The target is a putative transcriptional regulator of the Crp/Fnr family from Alphaproteobacteria, possibly just one domain of the protein. The site is a stretch of beta strand and the loops around it, where hydrophobic side chains sit among charged ones, and the binder is a 125-residue nanobody.

Target sequence: MSPKQDWTHAFPPLRQLPDEVFAQLRDASLIVELPEGSRIFGPGQAPESFLLLLEGTIRVQQTSESGREIVLYRVQAGESCALTTACLMGYEEYQAEGVAETRIRAVAIPRALFDRLIASSREFRQFVFTAFSRRVTNLFRVIEEVAFERIDVRLAQKLLALAGTKLQVVATHQDLANELGSAREVISRQLNEFARRGWLRIARGTVEITDGPALSRLAHHG

Starting nanobody: QVQLVETGGGLVQTGGSLRLSCKASGRGVTLLSTGWFRQAPGKERDFVAKILALVSYTTYADSVKGRFTISRDNASNMVYLLMNNLKPEDTAVYYCAAGRRASDTLTGPSDFDYWGQGTQVTVSS

Here is the predicted structure of the unmutated complex.
């Protein structure tokens, strides 16, 4: 048996816990590996663990009564799930689902240990609350953007974020609508307008950015 | 030390149903995976199904998908295997197994650390 991988390197604040707390956390936490497409949690389920994602991406989403899926946020490597934190602390069932967007590896901290450490360790409480607070702050920023930003600005911002250093986004128009909380027809119309301006090129399942500076100027409300 | 005790086996006619139960007892060990294996006479132990603690994940052998359902009850520390539409080829000794690792790829007998004594399921034609 090799030594457990030192997963705490992915979460530097945990390495500053008192030795006794750190040892409890290390010894009782378990590694979970699940394939792409796995449902990690869903509506009506109570959380049984606090998850720290080591590899992969979890997509947190809701399905409307009409059957449309709306992406709320993604959990990336090095993060915990804010919905899980909220449900653990509030003793509530999930109201959304988490789906592995890729194969994932995560650390599962059992609920009983989570509850004990929240009650007994200021350092553990601070770690959890800091991570939760950062997610809440980011969600407020998104709400502000939705409340005050035009759909063309929001689409431009999303395209640049998804493309990264590439000039291509692999997404359908419905995928982009889900990301922005909009209707497919609205997004399609806006993408066609950007293409008419020469800012991007639309192909089957992809969007190629052909004028990054123009798209960036709109994204920054320039 | 962990002990696993299976119950619910028996004789049933083809097309019938049975529910197996596995109770885990013991101190100081968090079990992340609980599953069922079966062994027909002269054959290897074959994976049937598993369920993970701490996350909502189940998986099944292809031969039982759609007929068997694994579930757990955390309050009673029980894992269940509901077996519907039973066939003569399901006849075997069924073993509960548990382990401390949770991966979708860990479905071999060597991937589980603790084992029950087994309960016989016999499906008559």
């Amino acid at each position: 048996m090799s030594p457990k991988q030192d997963w705490t390197h992915a979460f530097p604040p945990l390495r500053q816990l008192p030795d006794e707390v750190f040892a409890q956390l290390r010894d009782a936490s378990l590694i979970v590996e699940l394939p792409e497409g796995s449902r990690i949690f869903g509506p009506g389920q109570a959380p049984e663990s606090f998850l720290l994602l080591l590899e992969g991406t979890i997509r947190v989403q809701q399905t409307s009564e009409s059957g449309r899926e709306i992406v709320l946020y993604r959990v990336q490597a090095g993060e915990s799930c804010a919905l899980t934190t909220a449900c653990l602390m509030g003793y509530e069932e999930y109201q959304a689902e988490g789906v592995a967007e890729t194969r994932i590896r995560a650390v599962a901290i059992p609920r009983a240990l989570f509850d004990r450490l929240i009650a007994s360790s200021r350092e553990f409480r601070q770690f959890v609350f800091t991570a939760f607070s950062r997610r809440v702050t980011n969600l407020f920023r998104v709400i502000e953007e939705v409340a005050f930003e035009r759909i063309d600005v929001r689409l431009a911002q999303k395209l640049l974020a998804l493309a990264g250093t590439k000039l291509q986004v692999v997404a359908t128009h419905q995928d982009l609508a889900n990301e922005l909380g909009s209707a497919r027809e609205v997004i399609s119309r806006q993408l066609n307008e950007f293409a008419r301006r020469g800012w991007l090129r639309i192909a089957r399942g992809t969007v190629e950015i052909t004028d990054g500076p123009a798209l960036s100027r709109l994204a920054h409300h320039g | 030390q962990v002990q696993l005790v299976e119950t619910g086996g028996g004789l049933v006619q083809t097309g019938g149903s049975l529910r197996l139960s596995c109770k885990a007892s013991g101190r100081g060990v968090t079990l992340l995976s609980t599953g069922w294996f079966r062994q027909a006479p002269g054959k290897e132990r074959d994976f049937v199904a598993k369920i993970l603690a701490l996350v909502s994940y189940t998986t099944y052998a292809d031969s039982v998908k759609g007929r068997f359902t694994i579930s757990r009850d955390n309050a009673s520390n029980m894992v269940y295997l509901l077996m519907n539409n039973l066939k003569p080829e399901d006849t075997a000794v069924y073993y509960c197994a548990a382990g401390r690792r949770a991966s979708d790829t860990l479905t071999g007998p060597s991937d589980f650390d603790y084992w029950g004594q087994g309960t016989q399921v016999t499906v008559s034609s």

Residues are numbered sequentially along each chain, with no antibody numbering scheme. All the structures and effects here come from a structure prediction model, so real binding may differ.

At the start, the nanobody's CDR3 pairs backbone to backbone with target Glu33, while CDR1 and CDR2 cover target Leu30, Val32, Leu34 and Pro35. Framework residues Arg72 and Asn74 make a salt bridge and a hydrogen bond, respectively, with target Glu48. Each mutant is built on the working design, meaning the best one so far, and compared with it.

The first mutant is Leu54Asn/Ser103Asp. Leu54 in CDR2 rests against target Glu48 and Ser49, and Ser103 in CDR3 hydrogen-bonds to target Glu33 and Arg103. Computed binding goes down, and the model finds no reliable placement for the mutant. Losing a hydrophobic side chain could hurt, as could putting a carboxylate beside target Glu33, but the two effects can't be separated.

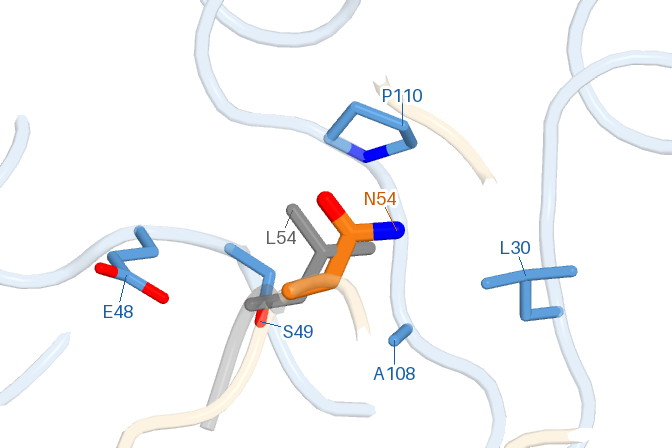
Leu54Asn near target Leu30, Glu48, Ser49, Ala108 and Pro110, with the old side chain in gray, the new one in orange and target residues in blue. Each close-up shows one of several predicted models, with close polar atoms joined by dashes; only those that persist from model to model count as bonds in the text.

Leu54Ser/Tyr57Val changes the same leucine along with Tyr57, a CDR2 residue lying against target Leu34 and Pro35. The pair is predicted to be harmful. The binding geometry becomes uncertain, plausibly because both replacements are smaller and leave less nonpolar surface to bury.

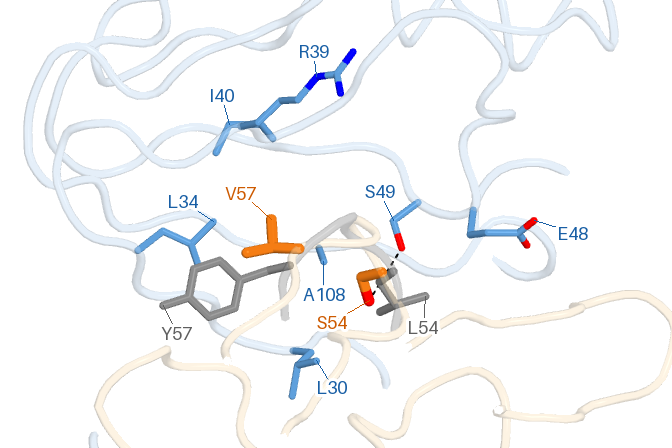
Leu54Ser/Tyr57Val, with target residues including Leu30, Leu34, Glu48 and Ser49.

Tyr57Phe/Asp104Glu removes the tyrosine's hydroxyl and lengthens Asp104 in CDR3. That aspartate bonds through its backbone to target Glu33, touches target Pro35 and forms a salt bridge with target Arg103. Computed binding drops, and no trustworthy pose emerges. The ring and the charge both survive, so finer details of shape or hydrogen bonding may matter at one or both positions.

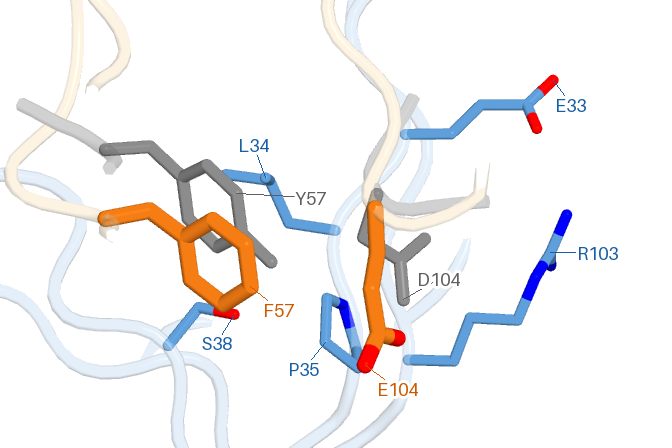
Tyr57Phe/Asp104Glu beside target Glu33, Leu34, Pro35, Ser38 and Arg103.

Asp104Asn, on its own, swaps the carboxylate facing target Arg103 for an amide of nearly the same size. This is predicted to be harmful. There is no dependable structure to inspect, but a neutral amide cannot form a salt bridge, which suggests the charge is important.

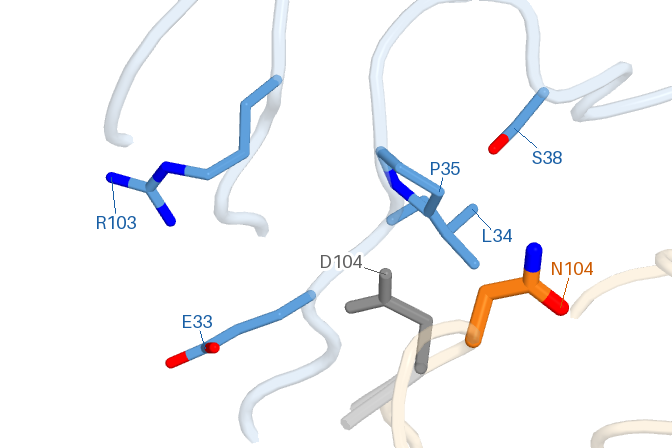
Asp104Asn with target Glu33, Leu34, Pro35, Ser38 and Arg103.

Tyr57Leu replaces the ring over target Leu34 and Pro35 with an aliphatic side chain. Computed binding falls, and the model is unsure where the nanobody sits. Hydrophobicity alone seems insufficient here. Aromatic rings stack well on proline, and leucine lacks both that flat face and tyrosine's reach.

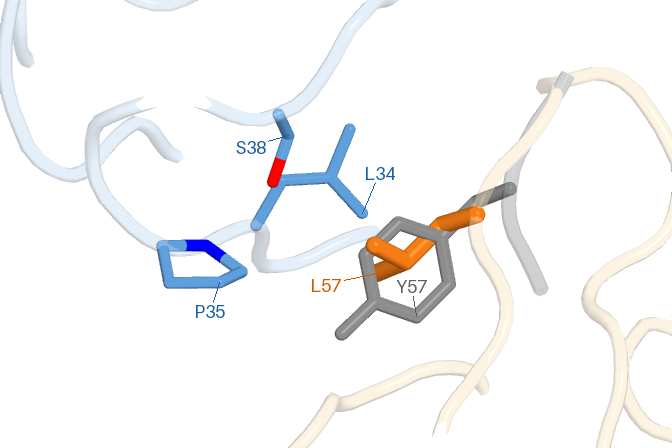
Tyr57Leu next to target Leu34, Pro35 and Ser38.

Asp104Val puts a branched hydrophobic residue where the aspartate meets target Pro35 and Arg103. The prediction is again harmful, with no well-defined complex. As with asparagine, loss of the charge is a likely cause, and any extra packing against the proline apparently fails to compensate.

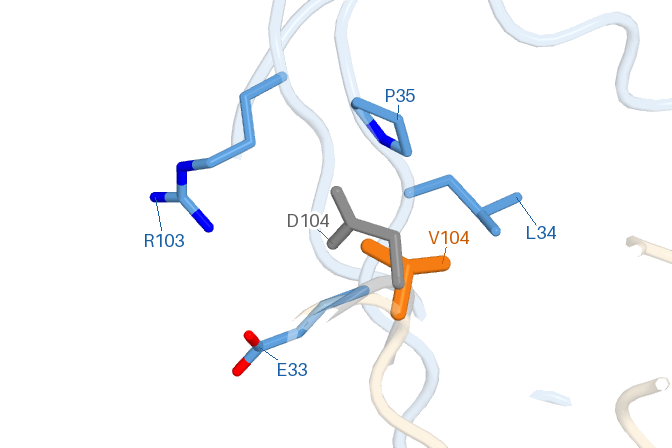
Asp104Val among target Glu33, Leu34, Pro35 and Arg103.

Arg100Ile alters a CDR3 residue that only grazes target Leu30. Computed binding stays about level, and the arginine is kept. A marginal contact would explain the indifference, although the mutant's pose is too uncertain to say what isoleucine does.

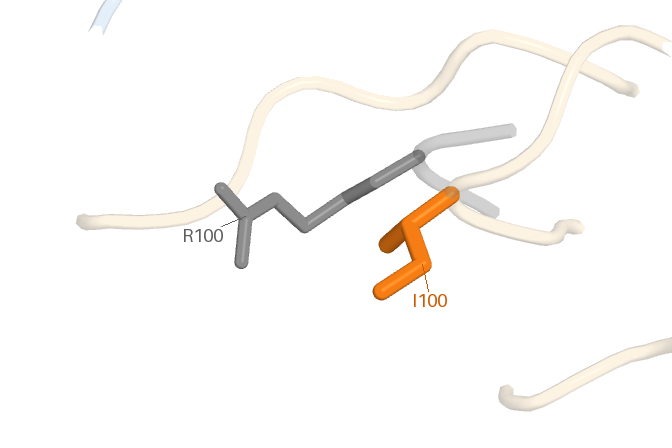
Arg100Ile, with no target residue close enough to be drawn.

Ala102Leu enlarges a CDR3 residue that sits against target Val32 and shares a backbone hydrogen bond with target Glu33. It is predicted to be harmless but no improvement, so it is not carried forward. The leucine reaches target Leu30 as well as Val32, and binder Leu54 gains a backbone hydrogen bond to target Glu48. However, position 102 loses its backbone bond, binder Ser103 lets go of target Glu33, and binder Thr30 leaves target Leu30. The gains and losses seem to cancel.

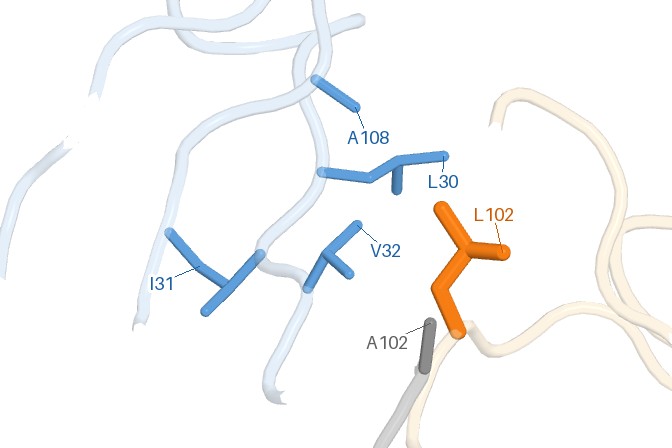
Ala102Leu with target Leu30, Ile31, Val32 and Ala108.

Ser56Val/Asp104Thr changes CDR2's Ser56, which hydrogen-bonds to target Gln45, together with the aspartate paired with target Arg103. Computed binding goes down, and the placement is unreliable. Threonine is another uncharged replacement at 104, which could account for the result, so little can be concluded about valine at 56.

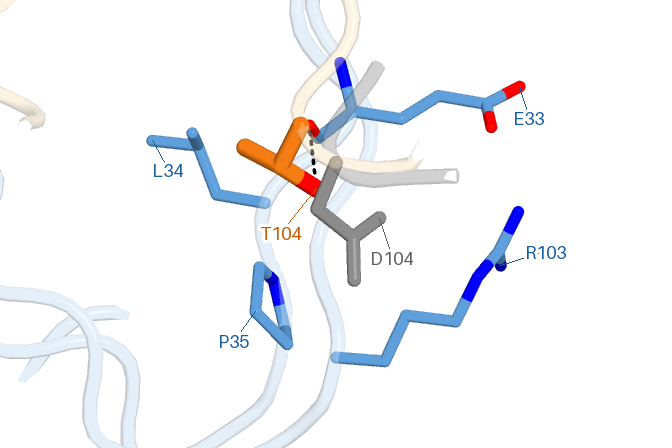
Asp104Thr near target Glu33, Leu34, Pro35 and Arg103.

Tyr57Arg/Ser103Asp replaces the ring on target Leu34 and Pro35 and the hydroxyl bonded to target Glu33 and Arg103. The combination is predicted to be harmful, and the model cannot settle on a pose. Arginine may cover the nonpolar patch poorly, aspartate may be repelled by target Glu33, or both.

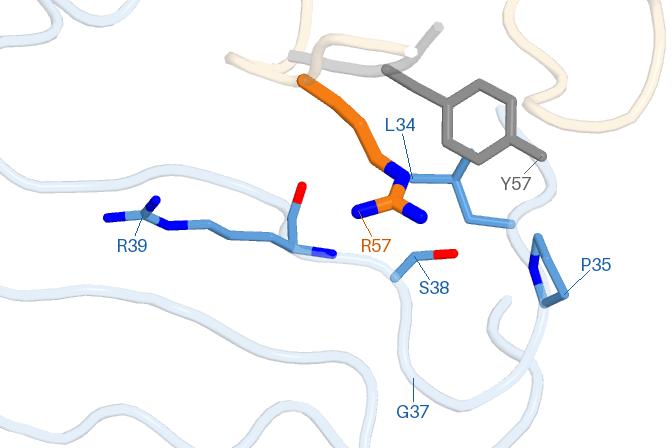
Tyr57Arg with target Leu34, Pro35, Gly37, Ser38 and Arg39.

Ala102Ser adds a hydroxyl to the alanine that touches target Val32 and pairs with the backbone of target Glu33. Computed binding goes up sharply, and this becomes the working design. Serine keeps both contacts, and the differences appear elsewhere. Binder Leu54 now lies against target Leu30, which binder Thr30 and Leu32 release. Binder Leu31 reaches target Ala28, and binder Ser56 hydrogen-bonds to target Glu48.

Unlike leucine, serine seems small enough to preserve the backbone pairing. That doesn't explain its advantage over alanine, since the hydroxyl shows no new bond to the target, but it may help the loops seat differently.

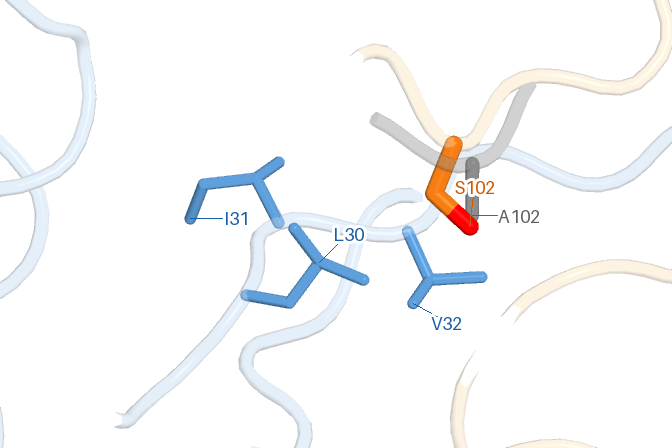
Ala102Ser beside target Leu30, Ile31 and Val32.

Ser56Pro removes the hydroxyl now bonded to target Glu48. Computed binding hardly moves, and the serine stays. Proline only brushes target Ile40, Gln45 and Glu48, so this hydrogen bond looks dispensable, perhaps because the glutamate has other partners on the nanobody.

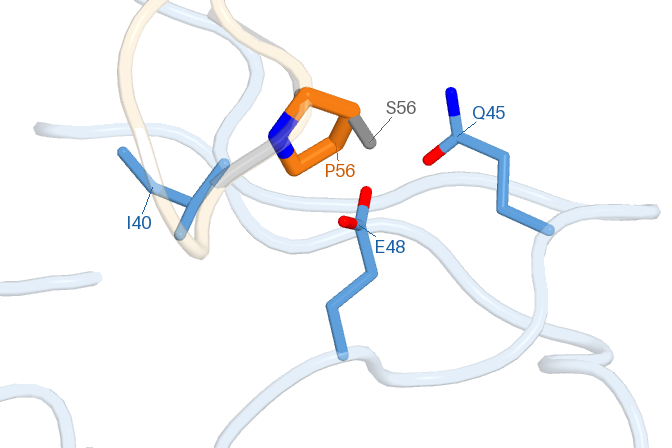
Ser56Pro near target Ile40, Gln45 and Glu48.

Thr30Val changes a CDR1 residue that has no consistent target contact in the working design. It is predicted to be harmless, with no real gain, and is not kept. Valine also stays clear of the target, which fits the flat result. Binder Arg100 picks up target Leu30 and a hydrogen bond to the backbone of target Asp27, without evident benefit.

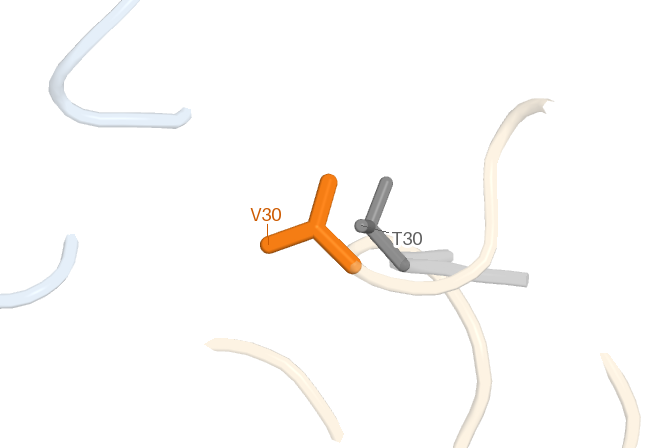
Thr30Val, with no target residue within drawing range.

Gly28Pro is also in CDR1, at a position with no lasting hold on the target. Computed binding rises by a large margin, and the proline joins Ser102 in the working design. It makes no steady contact itself, but binder Thr30 now hydrogen-bonds to target Glu48, and binder Leu31 moves from target Ala28 to Pro110. Glycine allows the most backbone freedom and proline the least, so the substitution probably holds CDR1 in a shape that suits the site.

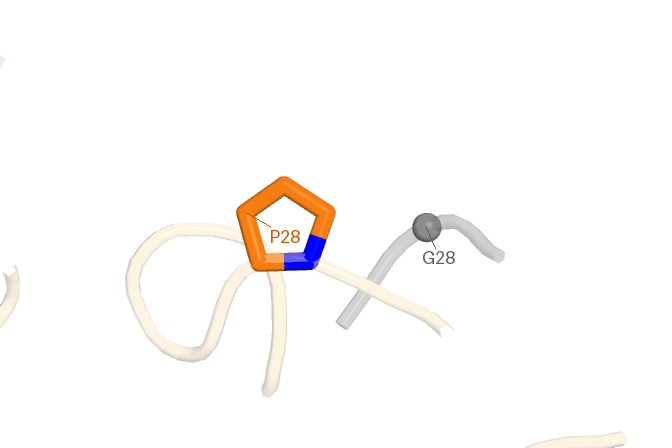
Gly28Pro, with the earlier binder overlaid on the mutant's pose and no target residue near enough to show.

Thr30Ser/Tyr57Arg changes the threonine bonded to target Glu48 and the tyrosine, which now covers target Leu34, Pro35 and Ser38. This is predicted to be very harmful. Ser30 keeps the hydrogen bond, but Arg57 retains only target Pro35, and the nanobody shifts. Binder Leu54 loses target Leu30, Ala108 and its backbone bond to target Ser49, and moves onto target Val32. Binder Val55 reaches target Leu34, and binder Arg27 bonds to the backbone of target Ala28. Losing the ring is the likelier cause, given the Tyr57Leu result, though neither substitution is tested alone.

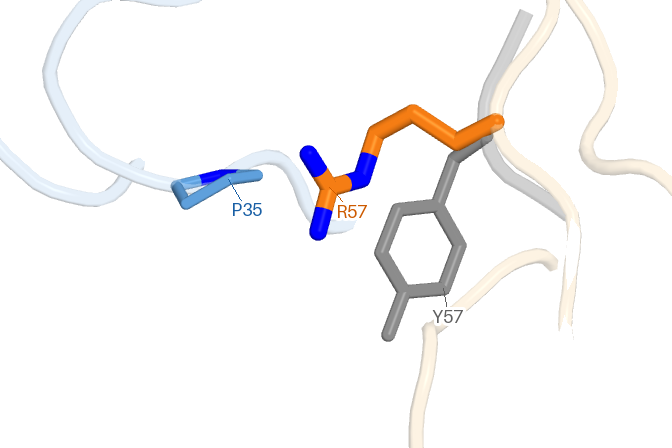
Tyr57Arg beside target Pro35, with the earlier binder overlaid on the mutant's pose.

Leu31Glu/Arg101Trp changes the CDR1 leucine touching target Pro110 and a CDR3 arginine with no regular target contact. The pair is predicted to be helpful, and both substitutions enter the working design. Glu31 still rests on target Pro110, Trp101 lightly touches target Leu30, and binder Arg100 gains a hydrogen bond to the backbone of target Asp27. That bond also appears in the neutral Thr30Val mutant, so the contacts don't clearly explain the gain, and neither substitution can take the credit alone.

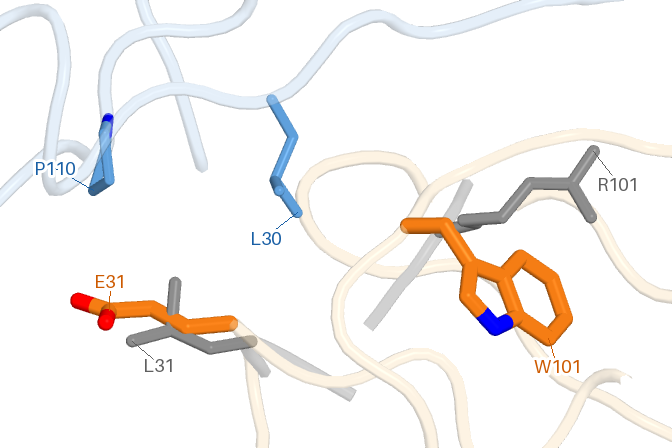
Leu31Glu/Arg101Trp with target Leu30 and Pro110.

That makes Gly28Pro/Leu31Glu/Arg101Trp/Ala102Ser the best design overall, with a confidently modelled interface and computed binding far above that of the starting nanobody.

Final nanobody: QVQLVETGGGLVQTGGSLRLSCKASGRPVTELSTGWFRQAPGKERDFVAKILALVSYTTYADSVKGRFTISRDNASNMVYLLMNNLKPEDTAVYYCAAGRWSSDTLTGPSDFDYWGQGTQVTVSS

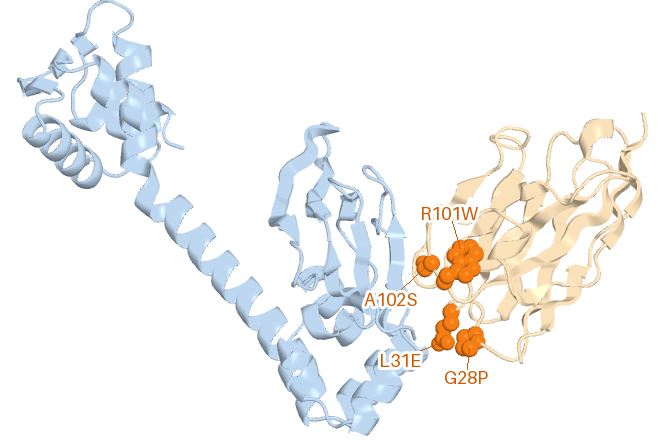
The whole final complex, with the target in pale blue, the nanobody in pale orange and the side chains that differ from the start as orange spheres.

For this target, the predictions favor a CDR3 that pairs with the backbone of target Glu33. That means a small residue at binder position 102, with serine the best of those tried, serine at 103, and aspartate at 104 to meet target Arg103. In CDR2 they favor Tyr57 over target Leu34 and Pro35, and Leu54 among target Leu30, Ser49, Ala108 and Pro110, although positions 54 and 103 are only ever changed alongside another.

Target Glu48 is met by hydrogen-bond donors and a positive charge: binder Thr30, Ser56, Asn74 and Arg72. Of these, Ser56 appears replaceable, and the framework pair is untested. In CDR1 the predictions favor proline at 28, probably for loop shape, and they favor Glu31 and CDR3's Trp101 as a pair. They argue against removing the charge at 104 or the ring at 57 and, less certainly, against a small polar residue at 54 or an acid at 103.